Client: The target is a C-type lectin domain-containing protein from Ostreidae.

Target sequence: MCYHLNTIELIAVDAIARCQSEHPNSRLLLIDSDEIYNFAVSIIDTFNTGPIYLQGTRSGPNFIDDDGQVITYFNWDAGEPGSGTYLRTDTSSRLQEASSGGGAYKFICRLY

Starting minibinder: SRYYLLEERDADGEVLATQLVRIDPDDDGYWINPLDNLSPADLPADVDPAASAASSAVRTREVEIGGERRTLRTLELADRQ

Folding the sequences together gives this model.
């Protein structure tokens, strides 16, 4: 299991597609535990990436992962989630927020 | 290749977790390979954690996760070769 930090910045839909084009089983990083969250924060800080896009898309009242499962683990920034369809880390707090997906940001792909 | 030790400590300073990662750059970013079952004793022979402790590359961040304060430390490990 390995990860690829992409330093190119893409809008959400393009970041999702980029992970899939790298490898058929590659997806945006899913933060489903404290361990993965701490890993993501460490990478963001080490490489000074700015915000990164994360796996998760809004479906009704929930965000779902790429397997269609409801995401239950979050570290929401103050006031989150808002109305955005996608997930990303916040610029300064490294907490999570809902995003329109229109901003271009870096991202981590996880290869299975 | 560069090696980083990712360390999580609780509010009392006790180590809760460590993760050694190997990082390899490419044209589009960085490959990051976690090495399983990491403890300081399991570091690769070409990595010196004592030299890393003297490095200016050490980073420290405090985060709050589920109401619990955690200290994340990132140590860039020296390459002996």
């Amino acid at each position: 299991m390995c990860y690829h930090l992409n330093t190119i910045e893409l809008i959400a839909v393009d970041a999702i597609a980029r992970c899939q084009s790298e490898h058929p089983n590659s997806r945006l990083l899913l933060i489903d535990s404290d361990e993965i969250y701490n890993f993501a924060v460490s990478i963001i800080d080490t490489f000074n990436t700015g915000p990164i896009y994360l796996q998760g898309t809004r479906s009704g009242p929930n965000f779902i992962d790429d397997d269609g499962q409801v995401i239950t683990y979050f570290n929401w920034d103050a006031g989150e989630p808002g109305s955005g369809t996608y997930l990303r880390t916040d610029t300064s707090s490294r907490l999570q927020e809902a995003s329109s997906g229109g901003g271009a940001y870096k991202f981590i792909c996880r290869l299975y | 290749s560069r090696y980083y030790l990712l360390e999580e400590r609780d509010a009392d300073g006790e180590v809760l977790a460590t993760q050694l990662v190997r990082i390899d750059p490419d044209d589009d970013g960085y490959w990051i390979n976690p090495l399983d079952n990491l403890s300081p004793a399991d570091l690769p022979a070409d990595v010196d954690p004592a030299a890393s402790a003297a490095s200016s590359a050490v980073r420290t961040r405090e985060v709050e996760i589920g109401g619990e304060r955690r200290t994340l430390r990132t140590l860039e490990l020296a390459d002996r070769q």

Consultant: Every structure and binding outcome here is computed, not measured.

Client: In the first round, is binder Asp26 to Gln an upgrade?

Consultant: No, the prediction is a sideways move, so the start remains the baseline. Asp26, in a loop, hydrogen-bonds to target His4, while Gln only grazes it. That bond seems dispensable.

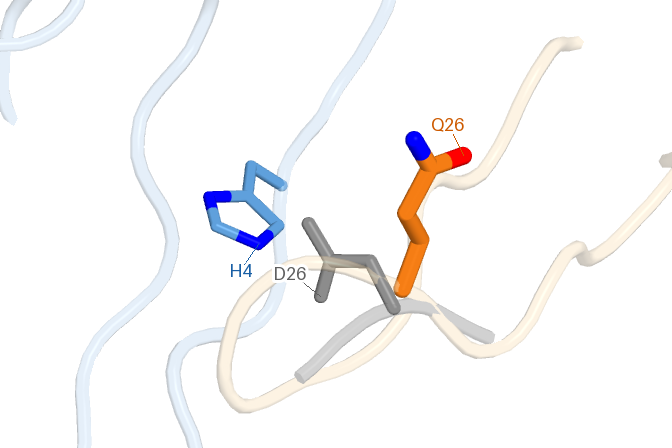
Asp26 to Gln beside target His4, with the old side chain gray, the new one orange and target residues blue. Here and below, any dashes link polar atoms that lie close in one sampled model; the text follows the consensus of the predictions, so the two can differ.

Client: Would Arg2 to Gln with Ile32 to Glu improve our hit?

Consultant: No, a large predicted setback, with no reliable placement on the target. Arg2, in strand 1, had no steady contact. Ile32, in strand 3, paired backbones with target Tyr3 and nestled against target Phe39 and Ile43. Burying a charge there is the likely problem, though neither edit is isolated.

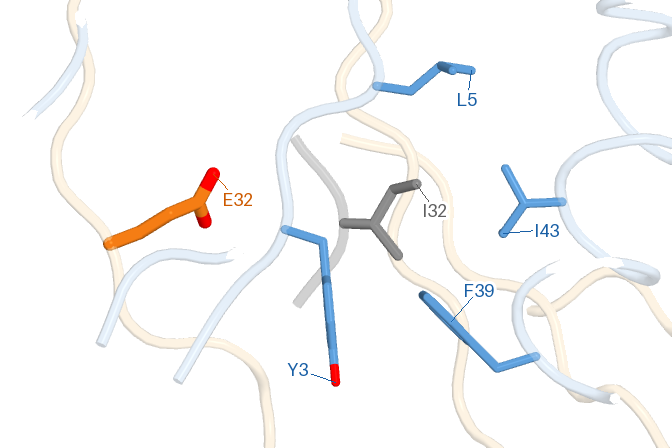
Ile32 to Glu, overlaid on the earlier pose, near target Tyr3, Leu5, Phe39 and Ile43.

Client: With Gln19 to Tyr, does the binder hold on differently?

Consultant: Yes, it is predicted to lose hold. In strand 2, Gln19 brushed target Glu35 and Phe39. Tyr leans on Phe39, but the pose shifts: binder Tyr4 leaves target Thr46, and binder Leu6 trades target Phe39 and Ser42 for Thr46. New hydrogen bonds to target Ser42 and Asp45 apparently don't compensate.

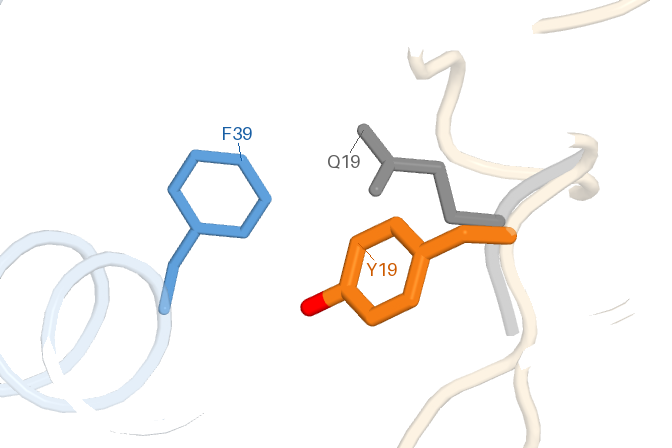
Gln19 to Tyr beside target Phe39, with the old binder overlaid on the new pose.

Client: Is Tyr30 to Ser an upgrade?

Consultant: No, a predicted downgrade. Tyr30, in strand 3, lies against target Leu5, Thr7 and Phe47. Ser keeps the backbone bond to Leu5 but rests only against Phe47, suggesting this mostly nonpolar patch needs a larger side chain.

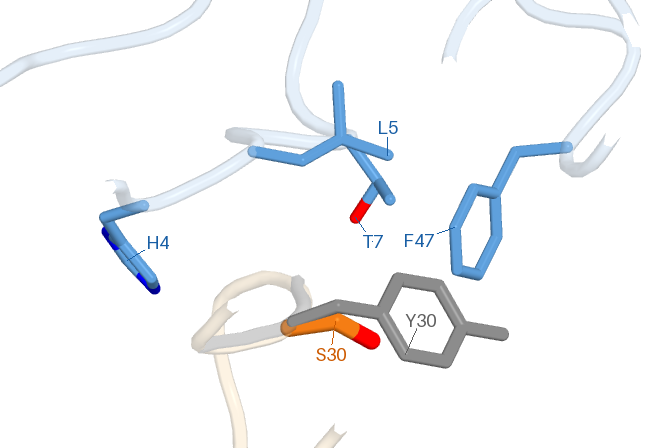
Tyr30 to Ser near target His4, Leu5, Thr7 and Phe47.

Client: Would Asp28 to Glu with Pro34 to Ala be an improvement?

Consultant: No, a lateral change in the model. Loop residue 28 keeps its backbone bonds to target Thr7, but Glu approaches the like-charged target Glu22. In strand 3, Ala trades proline's contact with target Tyr3 for a backbone bond to target Met1, which proline's nitrogen cannot donate. Binder Leu6 also loses target Phe39.

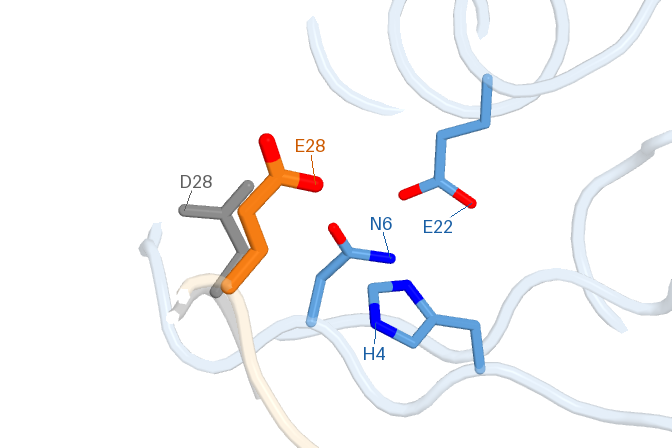
Asp28 to Glu near target His4, Asn6 and Glu22.

Client: Does Asp28 to Leu with Ile32 to Thr change the hold?

Consultant: Yes, the predicted loss is large, with no dependable pose. Smaller, polar Thr probably suits target Phe39 and Ile43 poorly, but Leu might also unsettle the loop bonded to target Thr7. I can't separate the two.

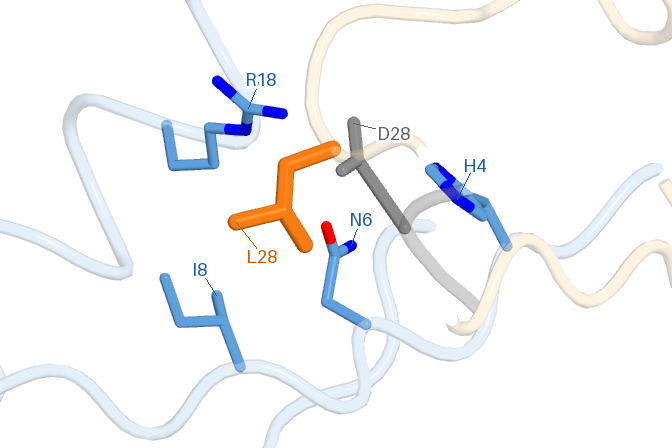
Asp28 to Leu near target His4, Asn6, Ile8 and Arg18.

Client: Is Ile23 to Gln an upgrade?

Consultant: No, sideways by prediction. This strand 2 position loses target Phe47, but the pose shifts, bringing binder Val21 onto Phe47 and binder Gln19 onto target Phe39, perhaps compensating. Binder Tyr4 and Leu6 change contacts as they did with Tyr19, so that shift alone needn't be costly.

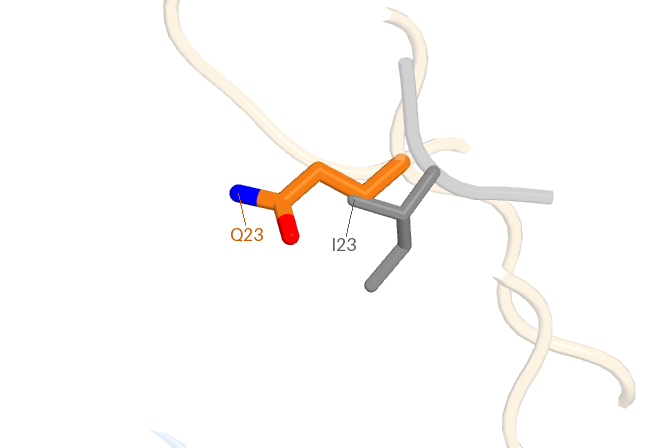
Ile23 to Gln, with the old binder overlaid on the new pose.

Client: Would Ile23 to Val improve our hit?

Consultant: Yes, a predicted improvement, and it becomes the baseline. Both side chains rest against target Phe47. Val stays nonpolar with one carbon fewer and may fit more comfortably, but the contacts don't explain the gain.

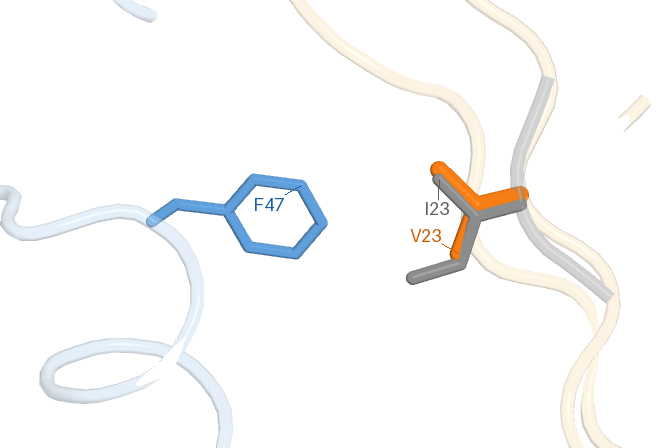
Ile23 to Val beside target Phe47.

Client: Does Asp28 to Glu alone change the hold?

Consultant: Not really; the prediction is the same as before. In this baseline, Asp28 forms a salt bridge with target Arg18. Glu gives that up and nears target Glu22, and binder Thr74 loses its hydrogen bond to target Thr46. The backbone bonds to target Thr7 survive and may matter more.

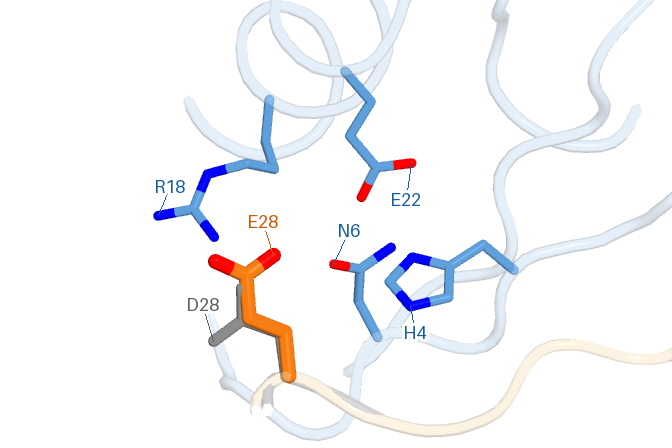
Asp28 to Glu near target His4, Asn6, Arg18 and Glu22.

Client: Is Ile65 to Leu an upgrade?

Consultant: Yes, a predicted upgrade, so Leu65 joins Val23 in the baseline. Both versions of this strand 4 residue touch target Asp34 and Tyr37, and the variant even lacks binder Thr74's bond to target Thr46. Leucine's different branching may suit that helix surface, though the contacts don't show why.

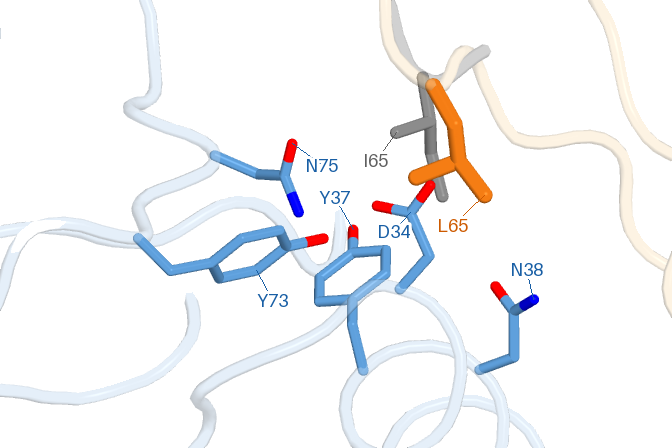
Ile65 to Leu near target Asp34, Tyr37, Asn38, Tyr73 and Asn75.

Client: Would Ala78 to Gly be an improvement?

Consultant: No, the computed change is lateral. Neither residue steadily touches the target from strand 5. Binder Arg59 and Thr74 gain hydrogen bonds to target Asp45 and Thr46, respectively, without evident benefit.

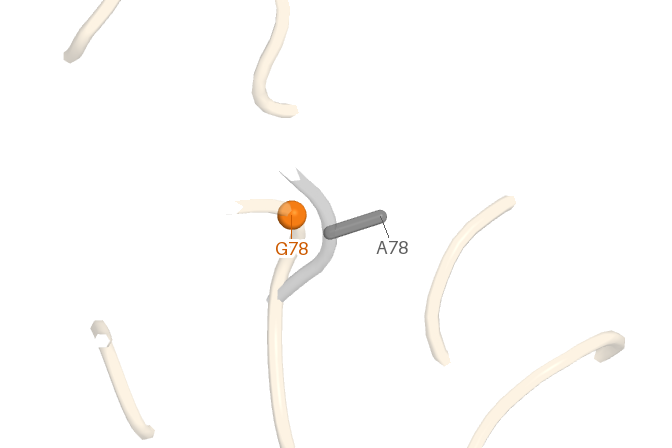
Ala78 to Gly, with no target residue close enough to draw.

Client: Does Ala51 to Arg change the hold?

Consultant: Not really, the model says. This loop position has no lasting target contact either way, so the new charge finds no partner there.

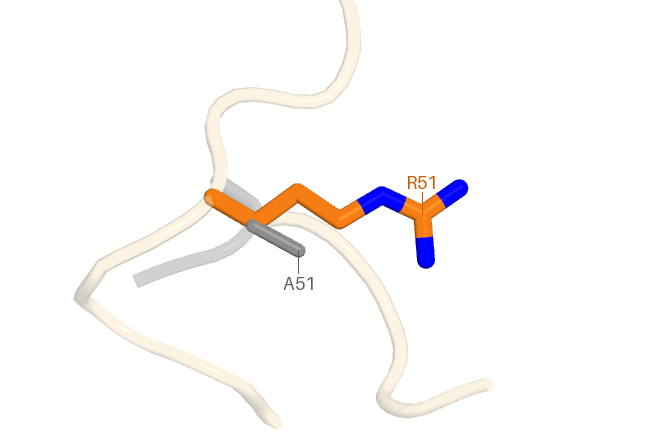
Ala51 to Arg, with no target residue close enough to draw.

Client: Is Gly66 to Asp an upgrade?

Consultant: No, a predicted sideways move. The loop glycine had no steady contact, and Asp puts a negative charge near target Asp34. Water may screen the repulsion.

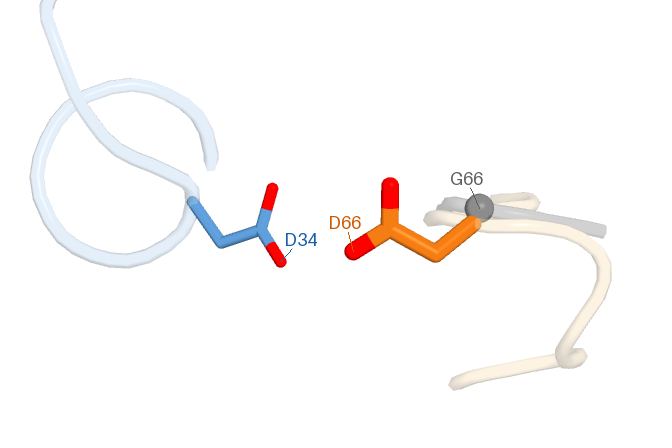
Gly66 to Asp beside target Asp34.

Client: Would Tyr30 to Phe with Asn33 to Thr improve our hit?

Consultant: No, it's lateral in the predictions. Phe keeps tyrosine's contacts with target Leu5, Thr7 and Phe47. Given the Ser result, the ring seems to matter more than the hydroxyl. Along the same strand, Asn33 skimmed target Met1 and Cys2, and Thr skims only Cys2.

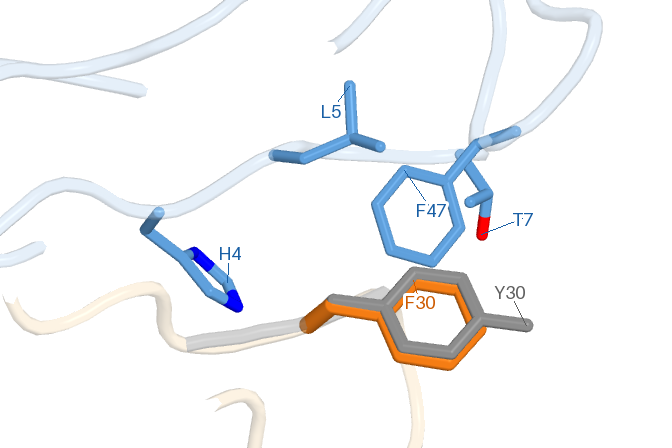
Tyr30 to Phe near target His4, Leu5, Thr7 and Phe47.

Client: Does Ile32 to Phe change the hold?

Consultant: Not really; the predicted hold is similar. Phe keeps isoleucine's contacts and adds target Leu5 and Phe47, while binder Val21 gains target Phe39. But binder Val23, Tyr30 and Trp31 lose target Phe47, Leu5 and Leu111, respectively. The bigger ring seems mainly to redistribute contact.

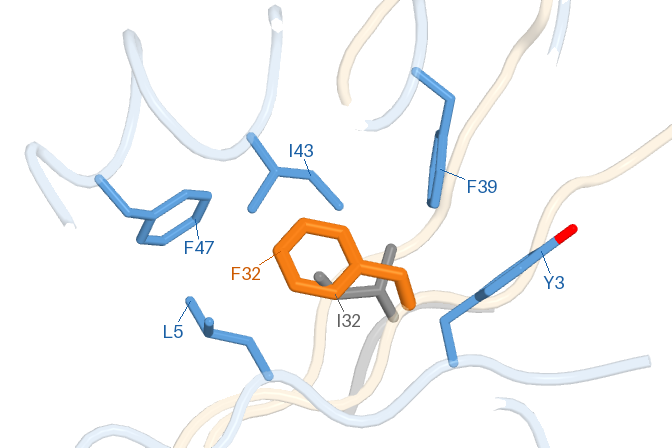
Ile32 to Phe among target Tyr3, Leu5, Phe39, Ile43 and Phe47.

Client: Is Asn33 to Val with Arg59 to Thr an upgrade?

Consultant: Yes, a predicted upgrade, and both enter the baseline. Val33 only grazes target Cys2. In strand 4, Arg59 lay against target Thr46, whereas Thr meets target Asp45, and binder Thr74 regains its bond to Thr46. Both new residues are beta-branched, which generally suits strands, but neither can take sole credit.

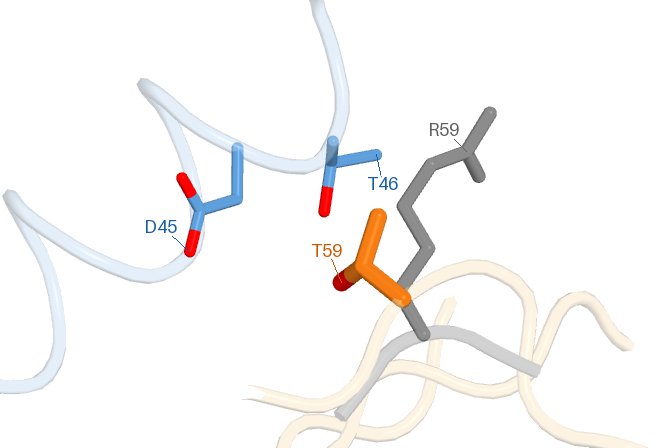
Arg59 to Thr beside target Asp45 and Thr46.

Client: Would Leu6 to Phe be an improvement?

Consultant: No, a lateral change by prediction. From strand 1, Phe keeps leucine's contacts with target Phe39 and Ser42 and reaches Ile43, while binder Arg61 gains a bond to the backbone of target Ser92. Leu apparently covers this helix face well enough.

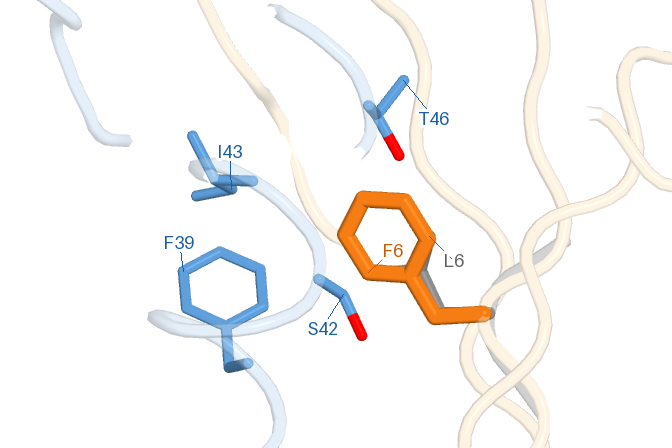
Leu6 to Phe near target Phe39, Ser42, Ile43 and Thr46.

Client: Does Glu14 to Lys change the hold?

Consultant: Not really, as modelled. Neither loop residue steadily contacts the target, which probably explains why reversing the charge does so little.

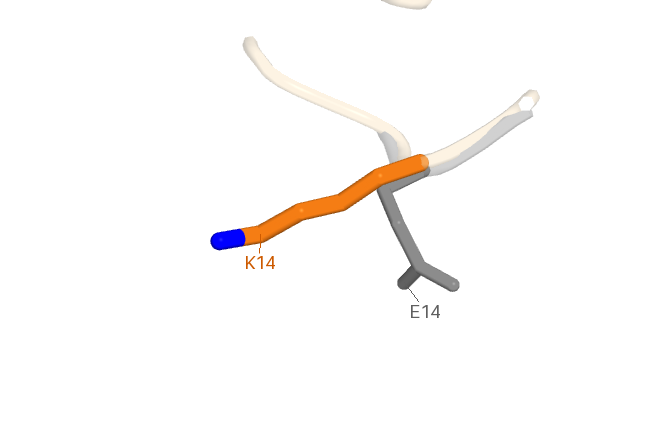
Glu14 to Lys, with no target residue close enough to draw.

Client: Is Leu6 to Phe with Ala53 to Glu an upgrade?

Consultant: No, another predicted sideways move. Phe again adds target Ile43, and binder Arg61 again bonds to target Ser92. Loop position 53 has no steady contact as Ala or Glu.

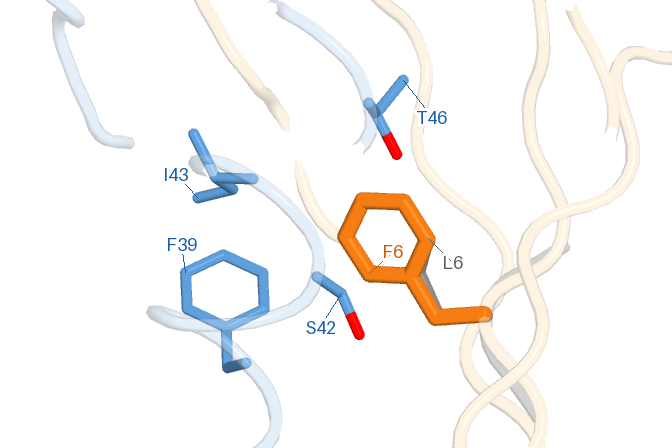
Leu6 to Phe, from the paired edit, near target Phe39, Ser42, Ile43 and Thr46.

Client: Which design comes out best?

Consultant: The one carrying Ile23 to Val, Asn33 to Val, Arg59 to Thr and Ile65 to Leu. It is predicted to bind far better than the start, with a confidently modelled interface.

Final sequence: SRYYLLEERDADGEVLATQLVRVDPDDDGYWIVPLDNLSPADLPADVDPAASAASSAVTTREVELGGERRTLRTLELADRQ

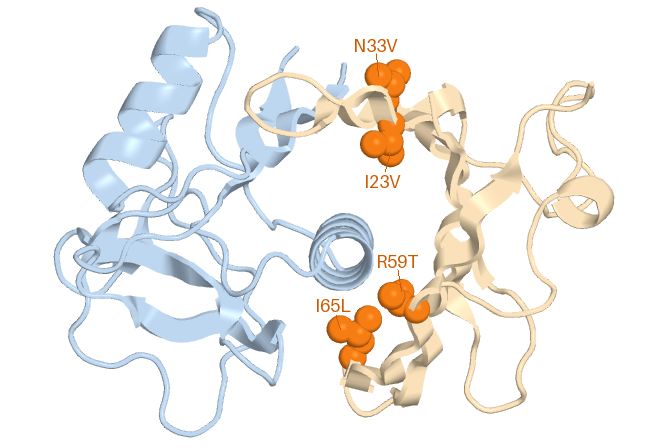
The final complex, with the target pale blue, the binder pale orange and side chains that differ from the start as orange spheres.

Client: What does this target want from a binder?

Consultant: The predictions favor backbone pairing of binder residues 28, 30 and 32 with target Thr7, Leu5 and Tyr3. Around that, they favor nonpolar cover for target Leu5, Phe39, Ile43 and Phe47: an aromatic ring at binder position 30, Ile or Phe at 32, Leu or Phe at 6, and Val at 23. Leu65 suits target Asp34 and Tyr37, and Val33 and Thr59 are favored as a pair.

The model also has binder Trp31 against target Tyr3 and Leu111, binder Glu8 bonded to target Asn38, and binder Arg61 in a salt bridge with target Asp45, though no round varies them.

Avoid Ser at binder position 30, Tyr at 19 and, judging from paired edits, polar or charged residues at 32. Expect little from adding charge to distant loops, or bulk where the target is already covered.